# Mutating a minibinder against a Bet v I/major latex protein domain

The target, a Bet v I/major latex protein domain-containing protein from Pentapetalae: MVSGQVSHELEVAAPAAKVWEIYGTLQLPKLVEENLTTILEKIEVVEGEGGVGTVLNLHFVPGVFKFKSYKEKYTKVDDEKLVKEAEVVEGGYLDFGFTLYRTRFEIIEKKDDESAAAASSIIKSTIEYEVKDDEYSAQNLSLVSIDPLAAIALLAQNQLTNNNTN

The starting 73-residue binder: QKVLLILIPKYDEEKDELYLSPGLVIDPNLEELEEYYEEVKEKYGDNEKYKETMRIFSRRFEKYIEEVKELNQ

Structure prediction before any mutation:
């Protein structure tokens, strides 16, 4: 069994609570569906309303990655610690030797010692994975990419900071 | 700041095939995107084995170019 993680951090000139309004709700999959059309055709909410137990079905553009779709389930949505986790529960990575594929989003408040007027926060996006210890399954580690999550963070940053531009 | 997620061909050695993986581009430059597009076509475009993947890549990449042109308006 081979395991690991990759992560991305982005500082955003917005309070953590404003970032969490996107990341902690179904606004996040809506942002993703509307903007990551390069890799996604559709995201369906199969079950739930954004809390723990919510299930999404992601449908990918043909030829992207090696799979057409997967379902992910929200396993943690912590409004106090500002942490959301989701795991692939059907299809996708699980069909290519993965035994775990979990995304985690953490919103970390940055306190300004001199001024609260320019509050900022960090969006930390992590993929945790485990893969079977055979040659083909290990090769499929190449399906792990942080770039879509980094793109989401940048889109969220743009949305949050453009509201202050005039 | 403008964000674009493009498709990057990747080689699967086990199956001797190409697949497409996302690649992040920040503040895309039209000339650089067009240059990259030509480089990929030169590298993979003549191999019949990759014909279907390259067809998908080209169709999508031309949309990226159009989107960047519209963002610069």
């Amino acid at each position: 069994m081979v395991s690991g993680q990759v992560s991305h951090e982005l500082e955003v000139a917005a309070p953590a609570a404003k970032v969490w309004e996107i990341y902690g709700t179904l606004q996040l999959p809506k942002l993703v569906e509307e903007n990551l059309t390069t890799i996604l055709e559709k995201i369906e909410v199969v079950e739930g309303e954004g809390g723990v137990g919510t299930v999404l079905n992601l449908h990918f553009v043909p030829g992207v990655f090696k799979f057409k779709s997967y379902k992910e389930k929200y396993t943690k949505v912590d409004d106090e610690k500002l942490v959301k986790e989701a795991e692939v529960v059907e299809g996708g990575y699980l069909d290519f030797g993965f035994t775990l594929y979990r995304t985690r989003f953490e919103i970390i408040e940055k306190k300004d010692d001199e001024s609260a007027a320019a509050a900022s926060s960090i969006i930390k996006s992590t993929i945790e994975y485990e893969v079977k210890d055979d040659e083909y399954s290990a090769q499929n580690l190449s399906l792990v990419s942080i770039d879509p999550l980094a793109a989401i963070a940048l889109l969220a940053q743009n949305q949050l900071t453009n509201n202050n531009t005039n | 700041q403008k964000v674009l997620l493009i498709l990057i061909p990747k080689y699967d050695e086990e199956k001797d095939e190409l697949y497409l993986s996302p690649g992040l581009v920040i503040d895309p430059n039209l000339e650089e995107l067009e240059e990259y597009y030509e480089e990929v076509k030169e590298k993979y475009g003549d191999n019949e084995k990759y014909k279907e993947t390259m067809r998908i890549f080209s169709r999508r990449f031309e949309k990226y170019i159009e989107e960047v042109k519209e963002l610069n308006q």

The site combines target loops (L36–I39, V61–K66) with a helical stretch from Y136 to N158. The binder meets it mainly with two strands. All structures and binding effects here are computed, not measured. Each design mutates the incumbent, the best binder so far.

## Design 1: V3I/L7P

Q: Binder V3 packs against target A151 and L154, and L7 against target T38 and V64. What does V3I/L7P do?

A: Predicted affinity decreases. I3 keeps valine's partners, but P7 makes no lasting contact, and binder L20 loses its backbone hydrogen bond to target F65. Proline may distort the strand, though neither mutation is tested alone.

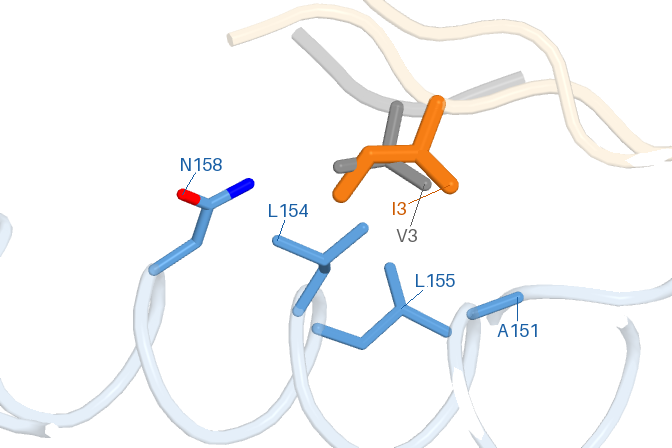
V3I near target A151, L154, L155 and N158, with the old side chain gray, the new orange and target residues blue. In every panel, a dashed line is a polar contact in that particular model; a bond that most other predictions lack is treated as absent in the text.

## Design 2: L20F/I56V

Q: Binder L20 lies against target G63 and V64, with backbone hydrogen bonds to G63 and F65, while I56 grazes target P62. How does L20F/I56V fare?

A: Predicted binding is improved, making this the incumbent. Both new side chains pack against target V64, which also becomes F20's backbone partner. Better nonpolar cover of V64 may explain the gain, but the credit cannot be divided.

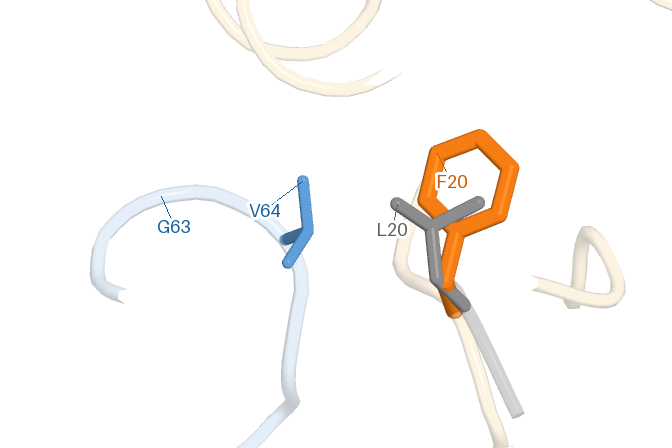
L20F beside target G63 and V64.

## Design 3: L7S/E14K

Q: Binder L7 now rests on target V64 and F65, and E14 on target Y136. What follows from L7S/E14K?

A: Predicted affinity decreases sharply. K14 forms a salt bridge with target E135, but S7 only brushes V64. The lost nonpolar packing may outweigh the new charge pair.

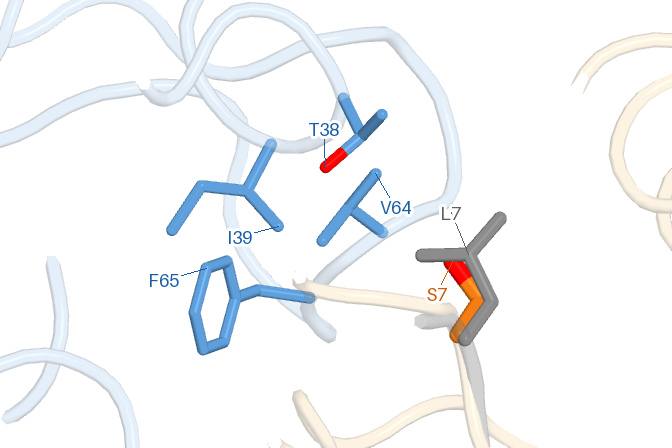
L7S with target T38, I39, V64 and F65.

## Design 4: L7S

Q: What if L7S alone replaces the leucine touching target V64 and F65?

A: It is predicted to diminish binding greatly, so E14K is not needed for a large loss. Serine again hardly reaches V64. In this incumbent, the loop contact seems to depend on leucine's bulk.

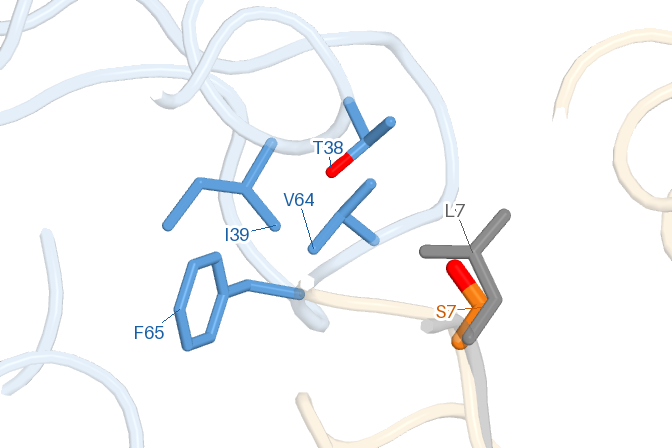
L7S facing target V64 and F65, near T38 and I39.

## Design 5: D12N/E14K

Q: Binder D12 makes a salt bridge with target K66 and hydrogen-bonds to target Y136, which E14 also touches. What is the effect of D12N/E14K?

A: Predicted binding is essentially unchanged, and the incumbent stays. N12 merely skims target Q139, while K14 packs against Q139 and pairs with target E135. One salt bridge may replace the other.

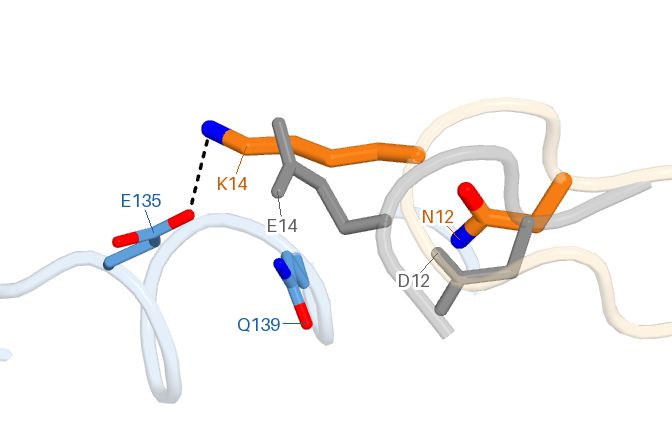
D12N/E14K near target E135 and Q139, with the old binder laid onto the new pose.

## Design 6: E14K

Q: Binder E14 leans on target Y136. Does E14K alone matter?

A: It is predicted to be harmless, without displacing the incumbent. Lysine also packs against Y136, suggesting that this contact accepts either charge.

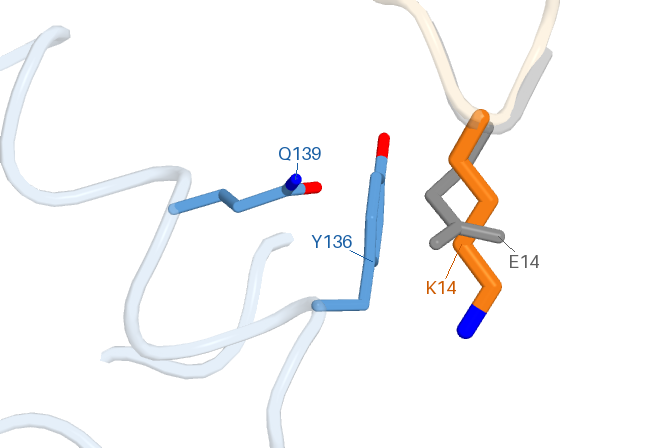
E14K beside target Y136 and Q139.

## Design 7: L5F/G23T

Q: Binder L5 sits among target L36, I39, P148 and A151, and its backbone hydrogen-bonds to target T38. G23 is just within reach of target D147. What does L5F/G23T do?

A: The pair is expected to reduce affinity severely. No reliable bound arrangement emerges, so new contacts cannot be read. Either larger residue could crowd the interface.

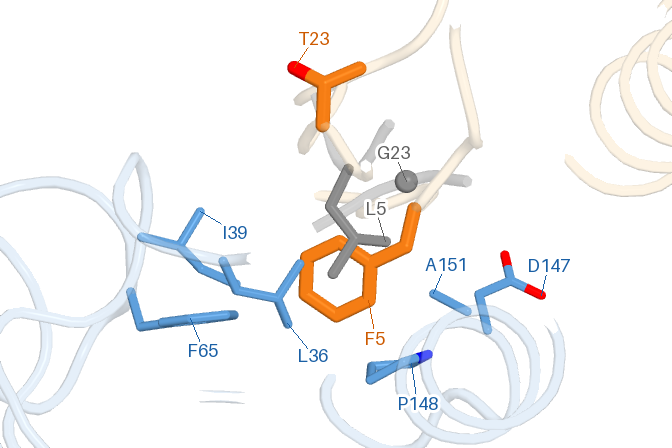
L5F/G23T with target L36, I39, F65, D147, P148 and A151.

## Design 8: V56E/Y64F

Q: Binder V56 packs against target V64, and binder Y64 against target T38. How does V56E/Y64F compare?

A: Predicted binding is about the same, so the incumbent holds. F64 still meets T38, while E56 only grazes target V61 and P62. Neither the tyrosine hydroxyl nor V56's packing appears essential, unless the two effects cancel.

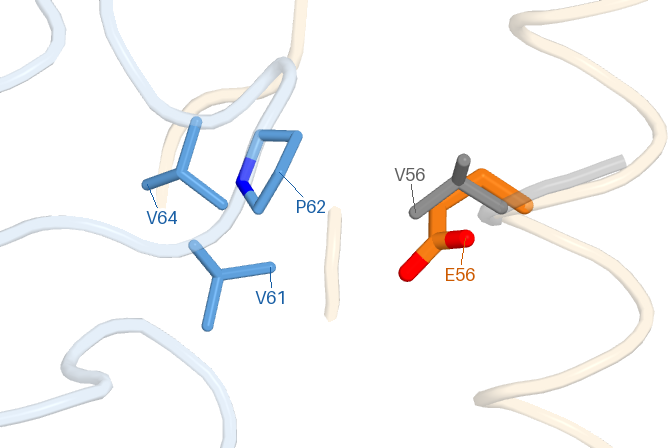
V56E near target V61, P62 and V64.

## Design 9: S21I

Q: Binder S21 makes glancing contact with target F65. What happens with S21I?

A: Predicted affinity increases, and S21I joins the incumbent. Isoleucine lightly touches target F65, S142 and L143, and binder Y19 regains a hydrogen bond to S142. A nonpolar, strand-favoring residue probably suits this largely hydrophobic patch, although such light contacts explain the gain only partly.

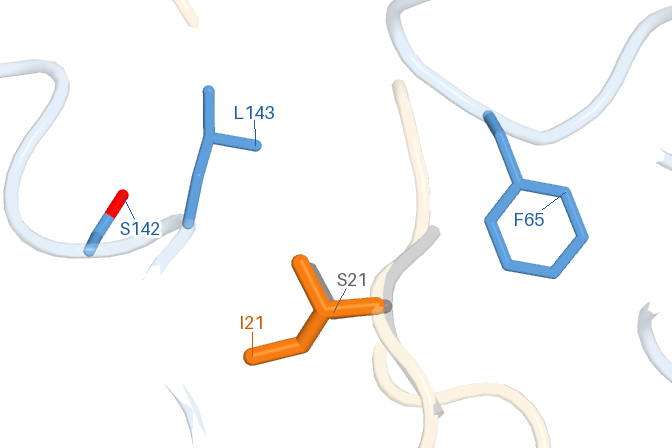
S21I with target F65, S142 and L143.

## Design 10: L5T

Q: Binder L5 still nestles among target L36, I39, P148 and A151. What does L5T do?

A: It is predicted to be harmful. Threonine keeps the backbone hydrogen bond to target T38 but packs only against I39. It is probably too short and polar to fill this pocket.

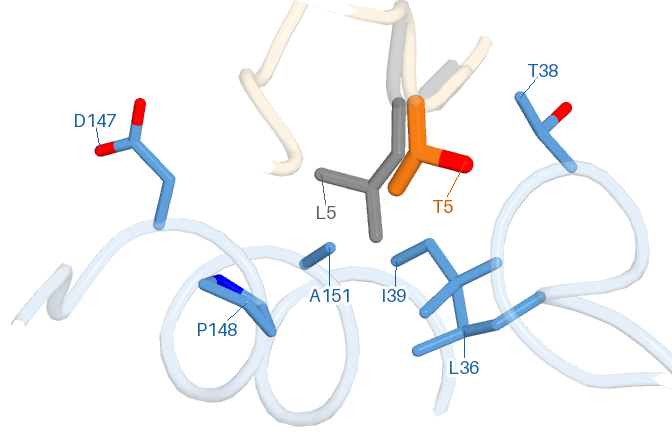
L5T with target L36, T38, I39, D147, P148 and A151.

## Design 11: D12N/E14K

Q: With I21 present, binder D12 pairs with target K66 and both hydrogen-bonds to and packs against target Y136, which E14 touches too. How does D12N/E14K fare here?

A: Predicted binding is reduced. N12 hydrogen-bonds to target Q139 and K14 pairs with target E135, but both leave Y136. D12's added packing may make it costlier to replace than in design 5, though the contacts do not settle this.

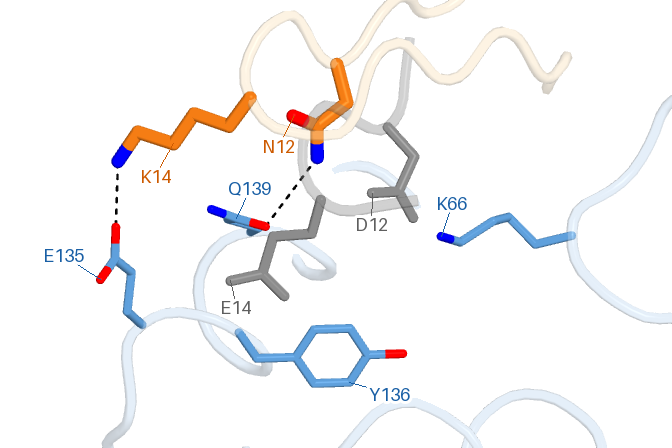
D12N/E14K near target K66, E135, Y136 and Q139.

## Design 12: L7S/R60N

Q: Binder L7 packs against target V64 and F65. R60 touches target V61 and hydrogen-bonds to the backbone of target T37. What comes of L7S/R60N?

A: The pair is predicted to boost binding and becomes the incumbent. S7 has no persistent contact, N60 hydrogen-bonds to the backbone of target P62, and I21 settles against target F65 and L143. These contacts may make up for the leucine missed in design 4. Because I21 is also new since then, and R60N is never tested alone, the cause remains uncertain.

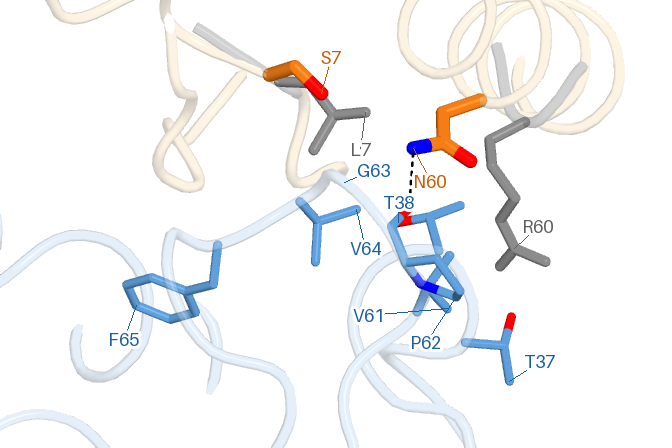
L7S/R60N with target T37, T38 and V61–F65.

## Design 13: Y19P/N60H

Q: Binder Y19 packs against target K66 and L143, and N60 bonds to the backbone of target P62. What is the effect of Y19P/N60H?

A: Predicted affinity decreases steeply. H60 keeps the P62 bond and adds packing against target V64, but P19 scarcely touches K66, and I21 loses its packing. Proline, which removes the aromatic ring and a backbone NH, is the likelier culprit, though it is not isolated.

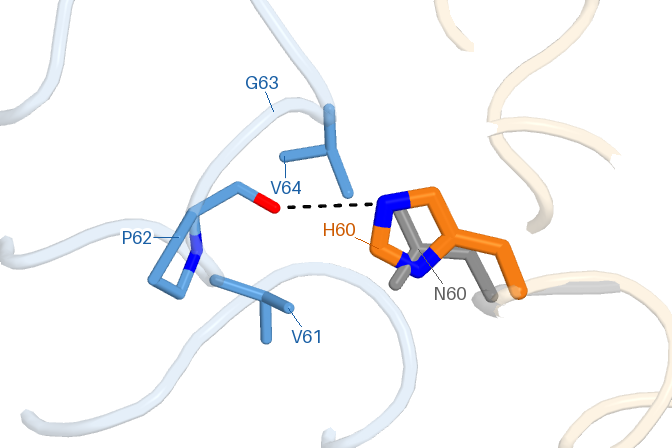
N60H beside target V61, P62, G63 and V64.

## Design 14: L24E

Q: Binder L24 lies on target D147, A150 and A151, with a backbone hydrogen bond to D147. What does L24E do?

A: Predicted binding is greatly reduced. The binder adopts a different pose, in which E24 has no stable contact. A carboxylate would probably be repelled by D147 and poorly accommodated on the alanines.

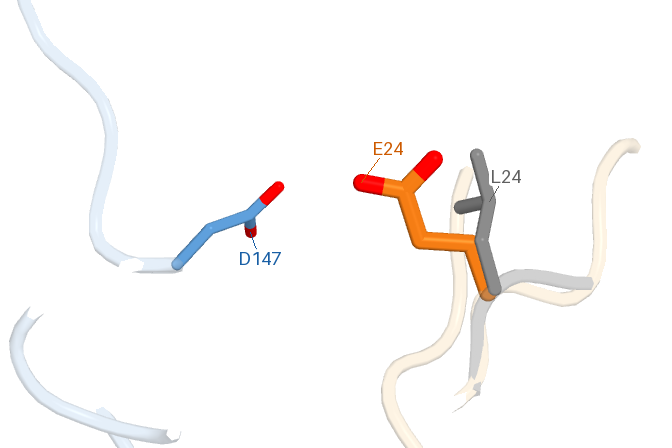
L24E near target D147, with the old binder laid onto the new pose.

## Design 15: Y11N

Q: Binder Y11 has only marginal contact with target Q139. What follows from Y11N?

A: It is expected to reduce affinity drastically, and no dependable pose is found. So slight a contact does not explain this. The ring may instead support the binder's own fold.

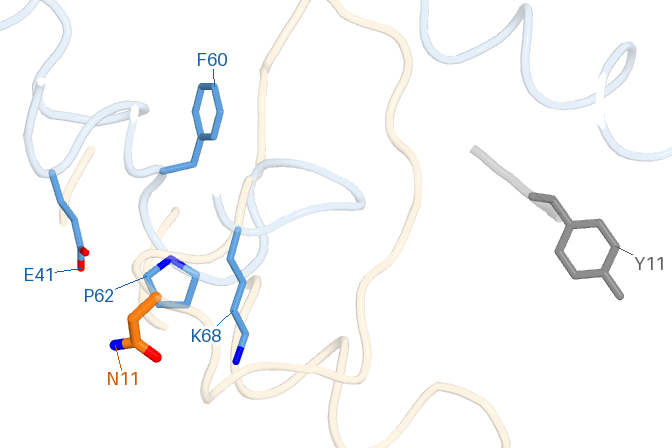
Y11N, with the variant laid onto the earlier pose, near target E41, F60, P62 and K68.

## Design 16: Y64R

Q: Binder Y64 packs against target T38. How does Y64R fare?

A: It is predicted to be very harmful. R64 still touches T38, but binder L5 loses target P148 and I21 loses target L143. Since phenylalanine is tolerated in design 8, an aromatic ring here may brace the interface in a way flexible, charged arginine cannot.

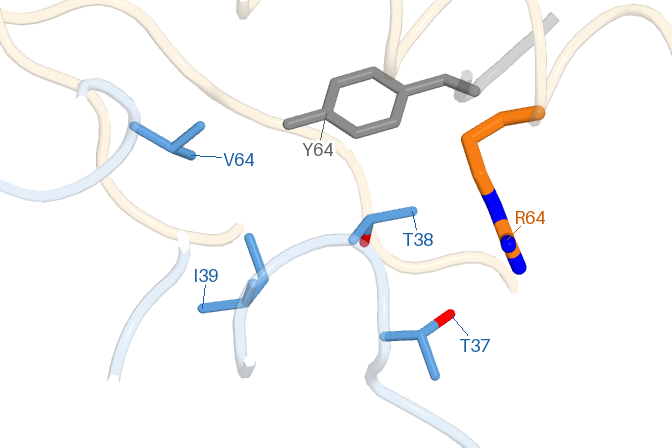
Y64R with target T37, T38, I39 and V64.

## The best design

Design 12 carries L7S/L20F/S21I/I56V/R60N. Its predicted binding is far better than the starting binder's, and its interface is modelled with confidence.

Its sequence: QKVLLISIPKYDEEKDELYFIPGLVIDPNLEELEEYYEEVKEKYGDNEKYKETMRVFSRNFEKYIEEVKELNQ

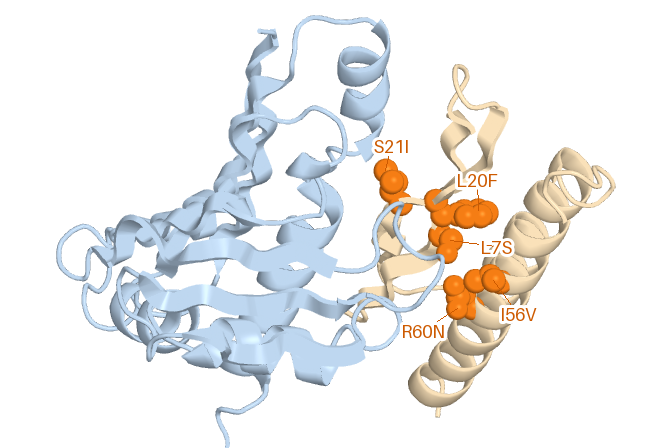
The final complex, with the target pale blue, the binder pale orange and side chains that differ from the start as orange spheres.

## What this target wants

The predictions favor nonpolar strand residues: leucine at binder position 5 for target L36, I39, P148 and A151, isoleucine at 21 for target F65 and L143, and leucine at 24 over target D147, A150 and A151. Binder V3 and I26 extend this surface to target L154.

They also favor keeping aromatic rings at binder positions 11, 19 and 64, and probably D12 opposite target K66, while position 14 tolerates either charge. F20 with V56, and N60 with S7, are supported only as pairs.

The models argue against shrinking L5, placing an acid at 24, putting asparagine at 11 or arginine at 64, and removing L7 without compensating changes. Strand prolines and added bulk at 5 and 23 also look risky, though each appears only alongside another mutation.